# Mutations in a minibinder against a DUF488 domain-containing protein

The target is a DUF488 domain-containing protein: MTEKPTTVAFKRVYDEPAESDGRRVLVERLWPRGLSKERAHIDLWLKEVAPSHELRTWFGHDPEKWEEFRRRYEAELASGEARKAFSTLRDLARQGPLTLVFAARDDQHTNAVVLRDLLSRDDLSSRNE

The starting binder is: SEELKKEVYNYYNEHIKSQKLNDEQYDDFIAQLEEEGSFKEDEEDIEFYKLLVEYVEEKQAQQ

Co-folded model of the target and the binder:
């Protein structure tokens, strides 16, 4: 029974991998310190999908800027290499369980949240239009 | 520490060197590393990124 849509999850890359994670994609521009490729079980390091350096610098971990960060990050994902990288995520999400892994301690104001929300929106709107 | 410097060397060789950055890309990458370090709260993480920036700057100067 497949009544549930394919779910995109996110978790910190330092948390223990689980089989239920499915495909594990690292969505950081920089490889996290201390992360062993063998232990982390990263299927794809997709650094091109991460926010631009300019956007990260402007955001500066300021929660008051979060809503504008989301808008600007979504705009970045609409063109160039970021768009191609997001397309890769979309394809993977359609193939099975997908977990976006990230290094930040704040799991409410991180790029993975934006990506998960966008992928979920596409799934809900996956009509043949 | 020597252990931390070895970790920096390994990180550079596994994740940075292969990108074959030009000077402008090096400057951008260094800025990204400095920003990443500024997000860290753990003292050893902070030192790691400081040493990594210094190492990458040395490599940029050698090219």
């Amino acid at each position: 029974m497949t009544e549930k849509p394919t779910t995109v999850a996110f978790k910190r890359v330092y948390d223990e991998p689980a089989e239920s994670d499915g495909r594990r994609v690292l969505v950081e521009r920089l490889w996290p310190r201390g992360l062993s490729k063998e232990r982390a079980h990263i299927d794809l390091w997709l650094k091109e999908v991460a926010p631009s350096h300019e956007l990260r610098t402007w955001f500066g971990h300021d929660p008051e800027k979060w809503e504008e960060f989301r808008r600007r990050y979504e705009a970045e994902l609409a063109s160039g290499e970021a768009r191609k990288a997001f397309s890769t995520l979309r394809d993977l999400a359609r193939q099975g369980p997908l977990t976006l892994v990230f290094a930040a301690r704040d799991d409410q104001h991180t790029n993975a949240v934006v990506l998960r929300d966008l992928l979920s929106r596409d799934d809900l709107s996956s009509r043949n239009e | 520490s020597e252990e931390l410097k070895k970790e920096v060397y390994n990180y550079y060789n596994e994740h940075i060197k292969s990108q074959k950055l030009n000077d402008e890309q090096y400057d951008d990458f260094i800025a990204q590393l400095e920003e990443e370090g500024s997000f860290k709260e753990d003292e050893e993480d902070i030192e790691f990124y400081k040493l990594l920036v210094e190492y990458v700057e040395e490599k940029q100067a050698q090219q």

Every structure and outcome here reflects a computational prediction of the interface, and none comes from an experiment.

## Y11→I

What happens when isoleucine replaces Y11 in the binder's first helix?

The mutation is predicted to be harmful. Tyrosine lies against target W31 and hydrogen-bonds to its backbone, whereas isoleucine, shorter and without a hydroxyl, only grazes target P32. Binder E7 gains a hydrogen bond to the backbone of target G34, and binder H15 meets target K37, but these apparently do not cover the loss. The starting design remains the running best.

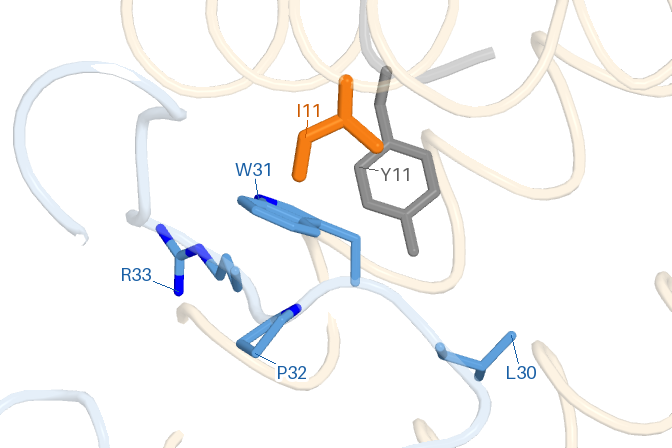
Y11→I near target L30, W31, P32 and R33, with the old side chain in gray, the new one in orange and target residues in blue. Throughout, dashed lines are the polar contacts of just the one model drawn; only those that persist from model to model count as bonds in the text.

## H15→W

How does tryptophan fare in place of H15, one turn further along the binder's first helix?

It is predicted to be harmless, though it brings no gain. Histidine rests against target W31, and the larger ring keeps that contact while also reaching target K37. Touching more of the target does not necessarily improve a design, and H15 stays.

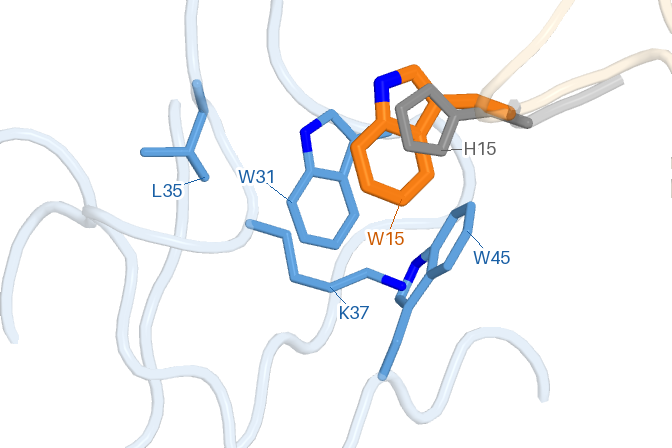
H15→W with target W31, L35, K37 and W45.

## E41→Y

What does tyrosine do in place of E41, in a loop of the binder?

The prediction is neutral, with the variant about level with the running best. Neither side chain makes a lasting contact with the target, which probably explains why so large a chemical change matters so little. E41 is kept.

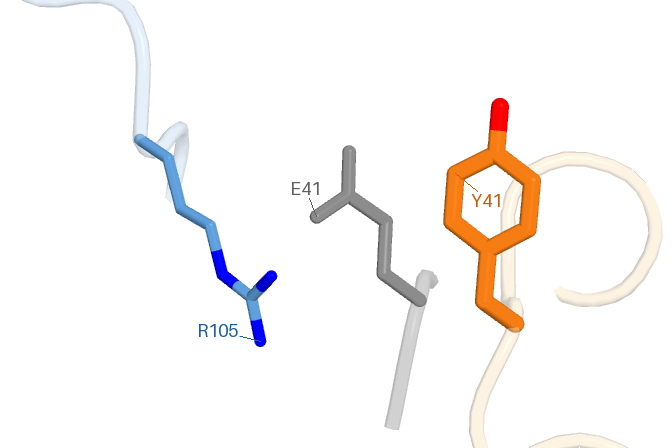
E41→Y, shown with target R105.

## L33→P

What follows from putting proline at L33, in the binder's second helix?

This is predicted to be very harmful. Leucine makes a hydrophobic contact with target L30, and with proline the binder has no reliable placement on the target. Proline lacks the backbone NH that a helix uses for hydrogen bonding, so it may distort the helix as well as remove the leucine's packing. L33 stays.

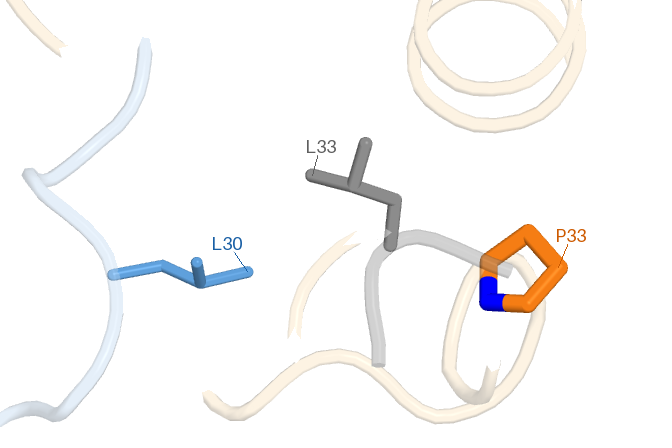
L33→P beside target L30.

## E35→K

How does the design respond when E35 in its second helix becomes lysine?

The charge reversal is predicted to be severely harmful and is dropped. Glutamate lies against target H53 and T57 and hydrogen-bonds to both, including the backbone of T57. The lysine variant cannot be positioned with confidence. One plausible cause is repulsion between its positive charge and nearby target R56.

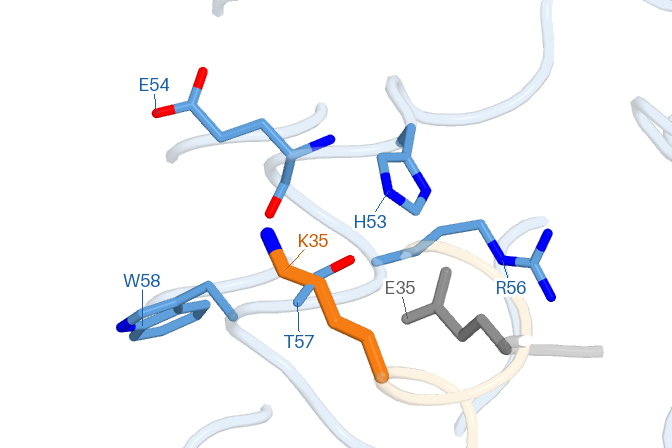
E35→K laid onto the earlier design's pose, with target H53, E54, R56, T57 and W58.

## E35→L

And if the same binder glutamate becomes leucine?

Leucine is predicted to be helpful. It gives up the hydrogen bonds but still sits against target H53 and T57, and adds contact with target R56. Those bonds therefore seem dispensable. Although the three target residues are polar, their ring face, methyl group and carbon chain offer surfaces that a nonpolar side chain can cover. E35→L is carried forward as the running best.

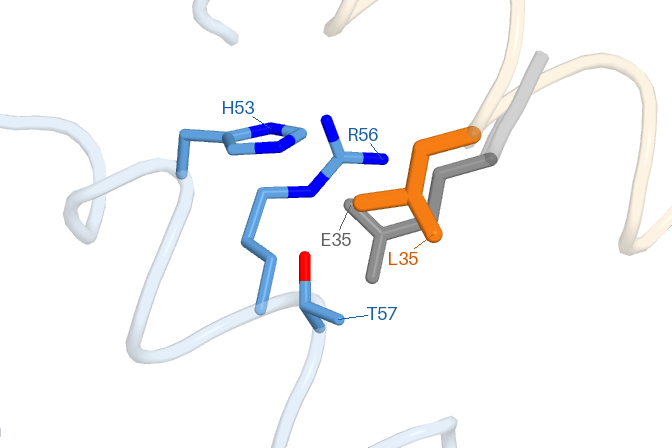
E35→L with target H53, R56 and T57.

## A31→S

What is the effect of serine at A31, in the binder's second helix?

Small as it is, the mutation is predicted to be very harmful. Alanine only brushes target H53, yet the serine variant yields no dependable binding arrangement. That faint contact does not explain the size of the effect, though serine's weaker preference for helices may contribute. A31 is retained.

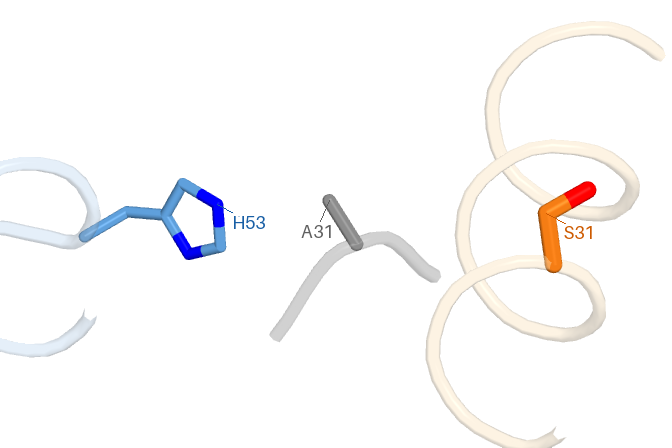
A31→S overlaid on the earlier design's pose, next to target H53.

## L33→K

How does lysine do at L33 in the binder's second helix?

It is predicted to be strongly harmful. Leucine nestles against target L30, while the lysine variant has no convincing fit to the target. Lysine is comfortable in helices, so this result and the proline one together suggest a need for nonpolar packing here, where a charge would be costly to bury. The leucine stays.

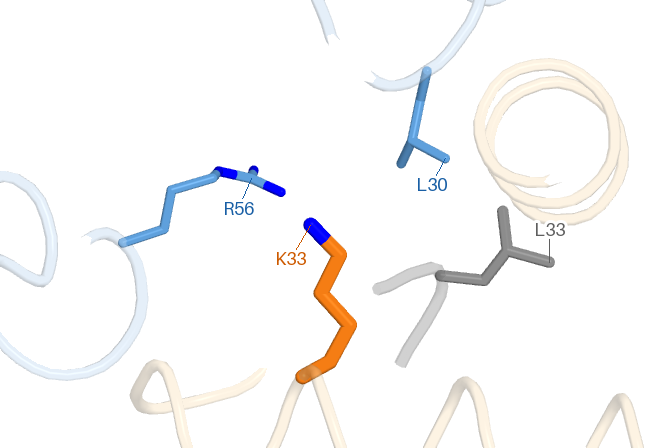
L33→K placed on the earlier design's pose, with target L30 and R56.

## F39→Y

What comes of changing F39, in the binder's second helix, to tyrosine?

The added hydroxyl is predicted to be very harmful. In the running best, phenylalanine lies against G60 and H61 in a target loop, and with tyrosine the binder's position becomes uncertain. Glycine lets a ring approach the backbone closely, perhaps leaving neither room nor a partner for a hydroxyl. F39 is kept.

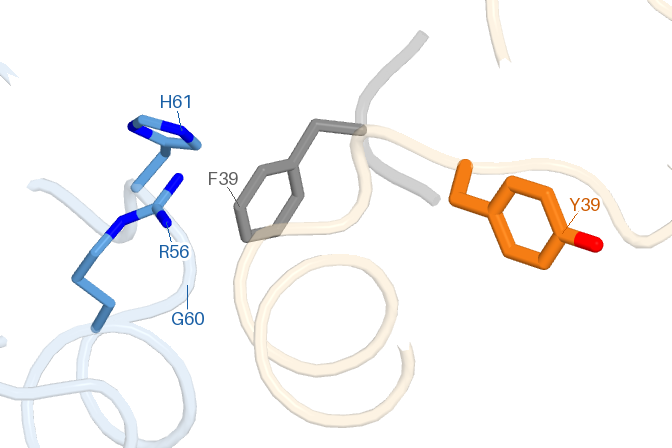
F39→Y laid onto the earlier design's pose, near target R56, G60 and H61.

## H15→Y

What if tyrosine takes the place of H15 in the binder's first helix?

The prediction is that this is severely harmful, so H15 remains. In the running best, histidine touches target W31 and K37 and hydrogen-bonds to W31. The tyrosine variant gives no trustworthy complex. Bulk alone is a poor explanation, since tryptophan is tolerated here, albeit in the starting design. Ring shape or the placement of polar atoms may matter, but the contacts do not settle it.

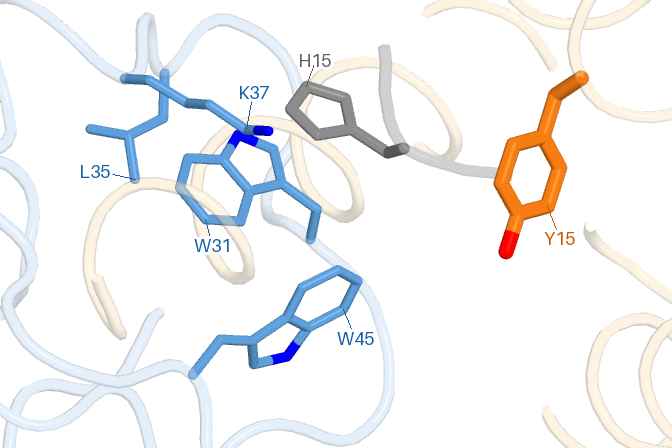
H15→Y overlaid on the earlier design's pose, with target W31, L35, K37 and W45.

## E7→I

Where does isoleucine at E7, in the binder's first helix, leave the design?

The mutation is predicted to be very harmful. Glutamate runs alongside target R33 and forms a salt bridge with it, whereas the isoleucine variant cannot be reliably placed. A branched hydrocarbon offers the arginine no countercharge, which probably accounts for part of the loss. E7 stays.

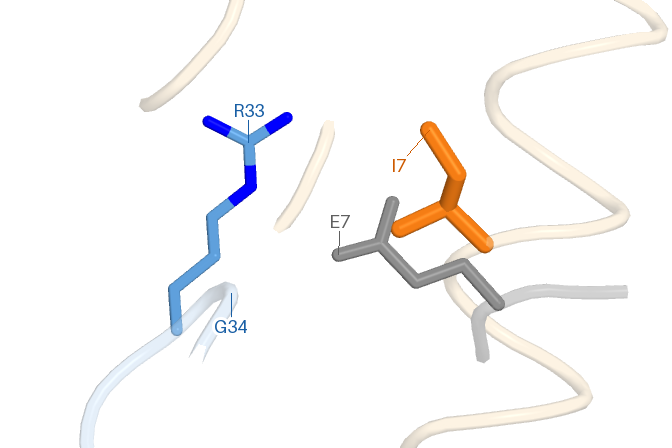
E7→I beside target R33 and G34.

## F29→M

How does methionine compare with F29 in the binder's second helix?

This exchange is predicted to be helpful. Both side chains press against target L30, so a change of partner does not explain the gain. Flexible methionine may simply fit around the leucine better than a rigid ring does. F29→M joins E35→L in the running best.

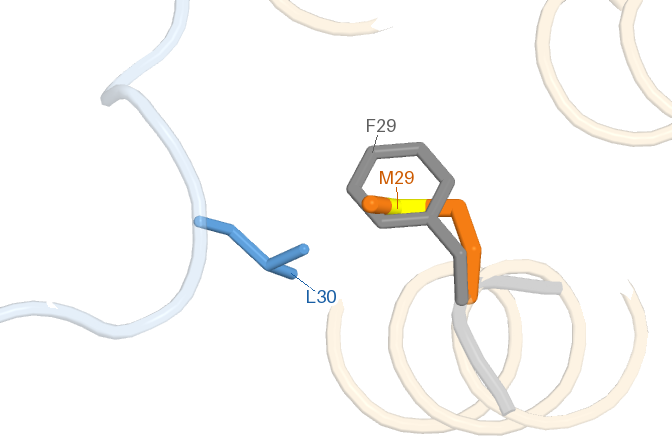
F29→M beside target L30.

## Q32→V

What does valine bring in place of Q32, in the binder's second helix?

Its predicted effect is strongly harmful. Glutamine spans target R29, L30 and H53, linking a loop and a helix of the target, and with valine no clear binding mode emerges. Valine is probably too short to cover that distance, and its branching near the backbone is less suited to a helix. Q32 is retained.

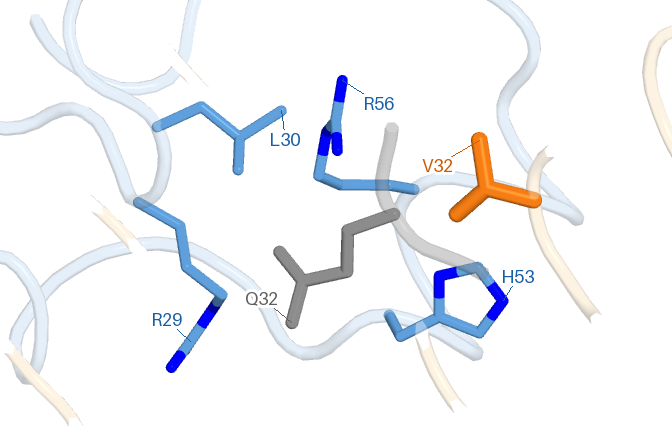
Q32→V placed on the earlier design's pose, with target R29, L30, H53 and R56.

## E44→D

What happens when E44, in the binder's third helix, becomes aspartate?

Shortening this acid is predicted to be harmless, leaving the design about where it stands. Glutamate both leans on target R33 and forms a salt bridge with it, while aspartate keeps only the salt bridge. Charge thus appears to matter more than length here. With nothing gained, the running best keeps E44.

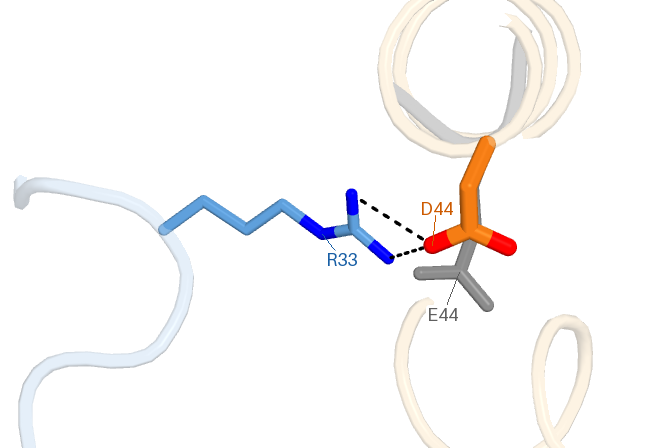
E44→D next to target R33.

## F39→L

How does leucine fare at F39 in the binder's second helix?

It is predicted to be very harmful. Phenylalanine covers target G60 and H61, but leucine holds no consistent contact with the target, and the binder shifts position. Alongside the tyrosine result, this suggests that the site favors the reach and flat face of a wholly nonpolar ring. F39 stays.

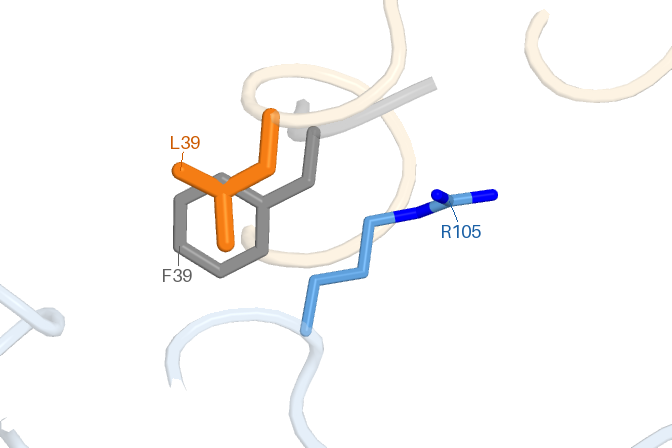
F39→L with the old binder laid onto the new pose, shown with target R105.

## E7→S

What about serine at E7 in the binder's first helix?

Serine is predicted to be harmful, though less so than isoleucine. The glutamate's salt bridge and packing with target R33 give way to a glancing touch. Both replacements remove the negative charge and both set the design back, which points to the value of the ion pair. Small, polar serine may just be easier to accommodate. E7 is kept.

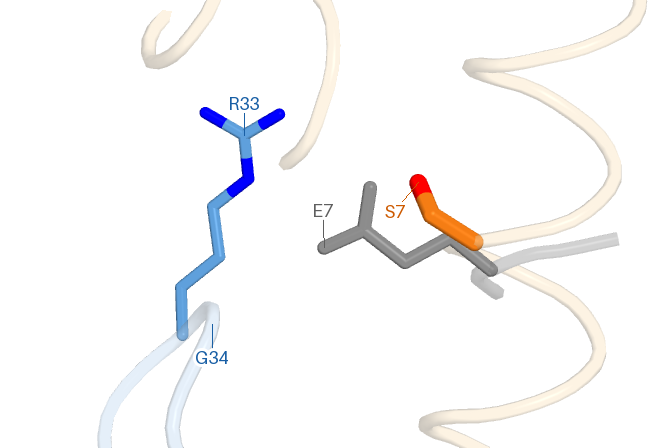
E7→S with target R33 and G34.

## D28→L

What results from replacing D28, in the binder's second helix, with leucine?

The mutation is predicted to be helpful. Aspartate has no persistent contact with the target, whereas leucine reaches target H53. It plausibly extends the nonpolar surface that binder L35 already presents to this histidine, and its greater preference for helices may also help. D28→L enters the running best alongside F29→M and E35→L.

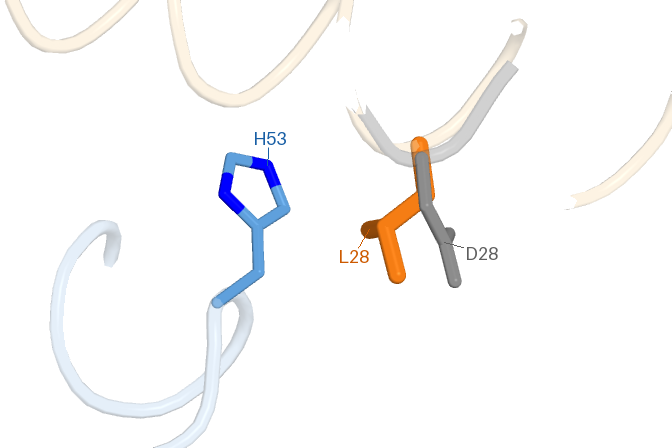
D28→L beside target H53.

## F48→E

How does glutamate do in place of F48, in the binder's third helix?

This change is predicted to be severely harmful, and F48 stays. Phenylalanine lies against target R33, and the glutamate variant has no well-defined position on the target. An acid might seem a natural partner for arginine, but binder E7, E44 and D45 already pair with this one. Another may crowd like charges together while removing the ring on which the arginine rests.

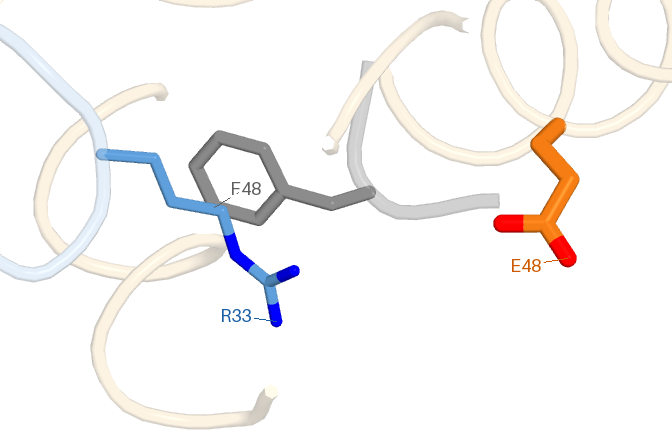
F48→E overlaid on the earlier design's pose, next to target R33.

## D28→L, F29→M and E35→L together

The best design overall carries these three mutations, all in the second helix, and is predicted to be far better than the start.

Its sequence is: SEELKKEVYNYYNEHIKSQKLNDEQYDLMIAQLELEGSFKEDEEDIEFYKLLVEYVEEKQAQQ

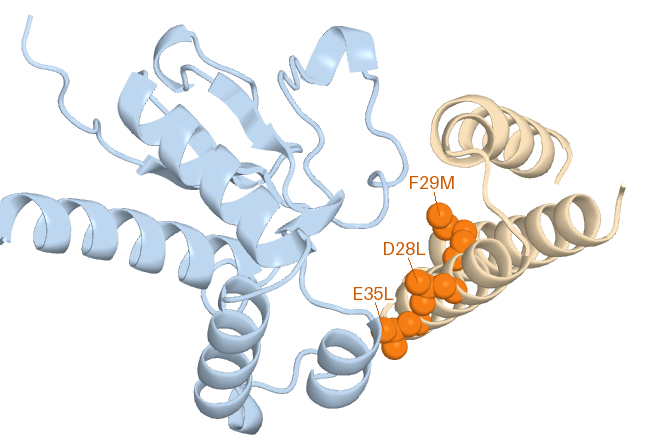
The whole final complex, with the target in pale blue, the binder in pale orange and the side chains from D28→L, F29→M and E35→L as orange spheres.

What does this target want from a binder?

Around target R33, the predictions favor acids at binder positions 7, 44 and 45, together with the aromatic ring of F48. Either glutamate or aspartate serves at 44. At target W31 they favor binder Y11, which supplies both packing and a hydrogen bond to the backbone, and H15, where tryptophan is tolerated in the starting design.

Along the binder's second helix, the preference is mostly for nonpolar side chains. Binder M29 and L33 meet target L30, binder L28, A31 and L35 gather around target H53, and binder F39 covers target G60 and H61. Two longer polar residues complete this face: Q32 spans target R29, L30 and H53, and E36, which is not varied here, forms a salt bridge with target R56.

The predictions argue against removing the binder's acid at 7, adding one at 48, or placing lysine at 33 or 35 and proline at 33. They also disfavor short, branched replacements at 11 and 32. Even changes that look conservative, namely serine at 31, tyrosine at 15, and tyrosine or leucine at 39, carry a large predicted cost.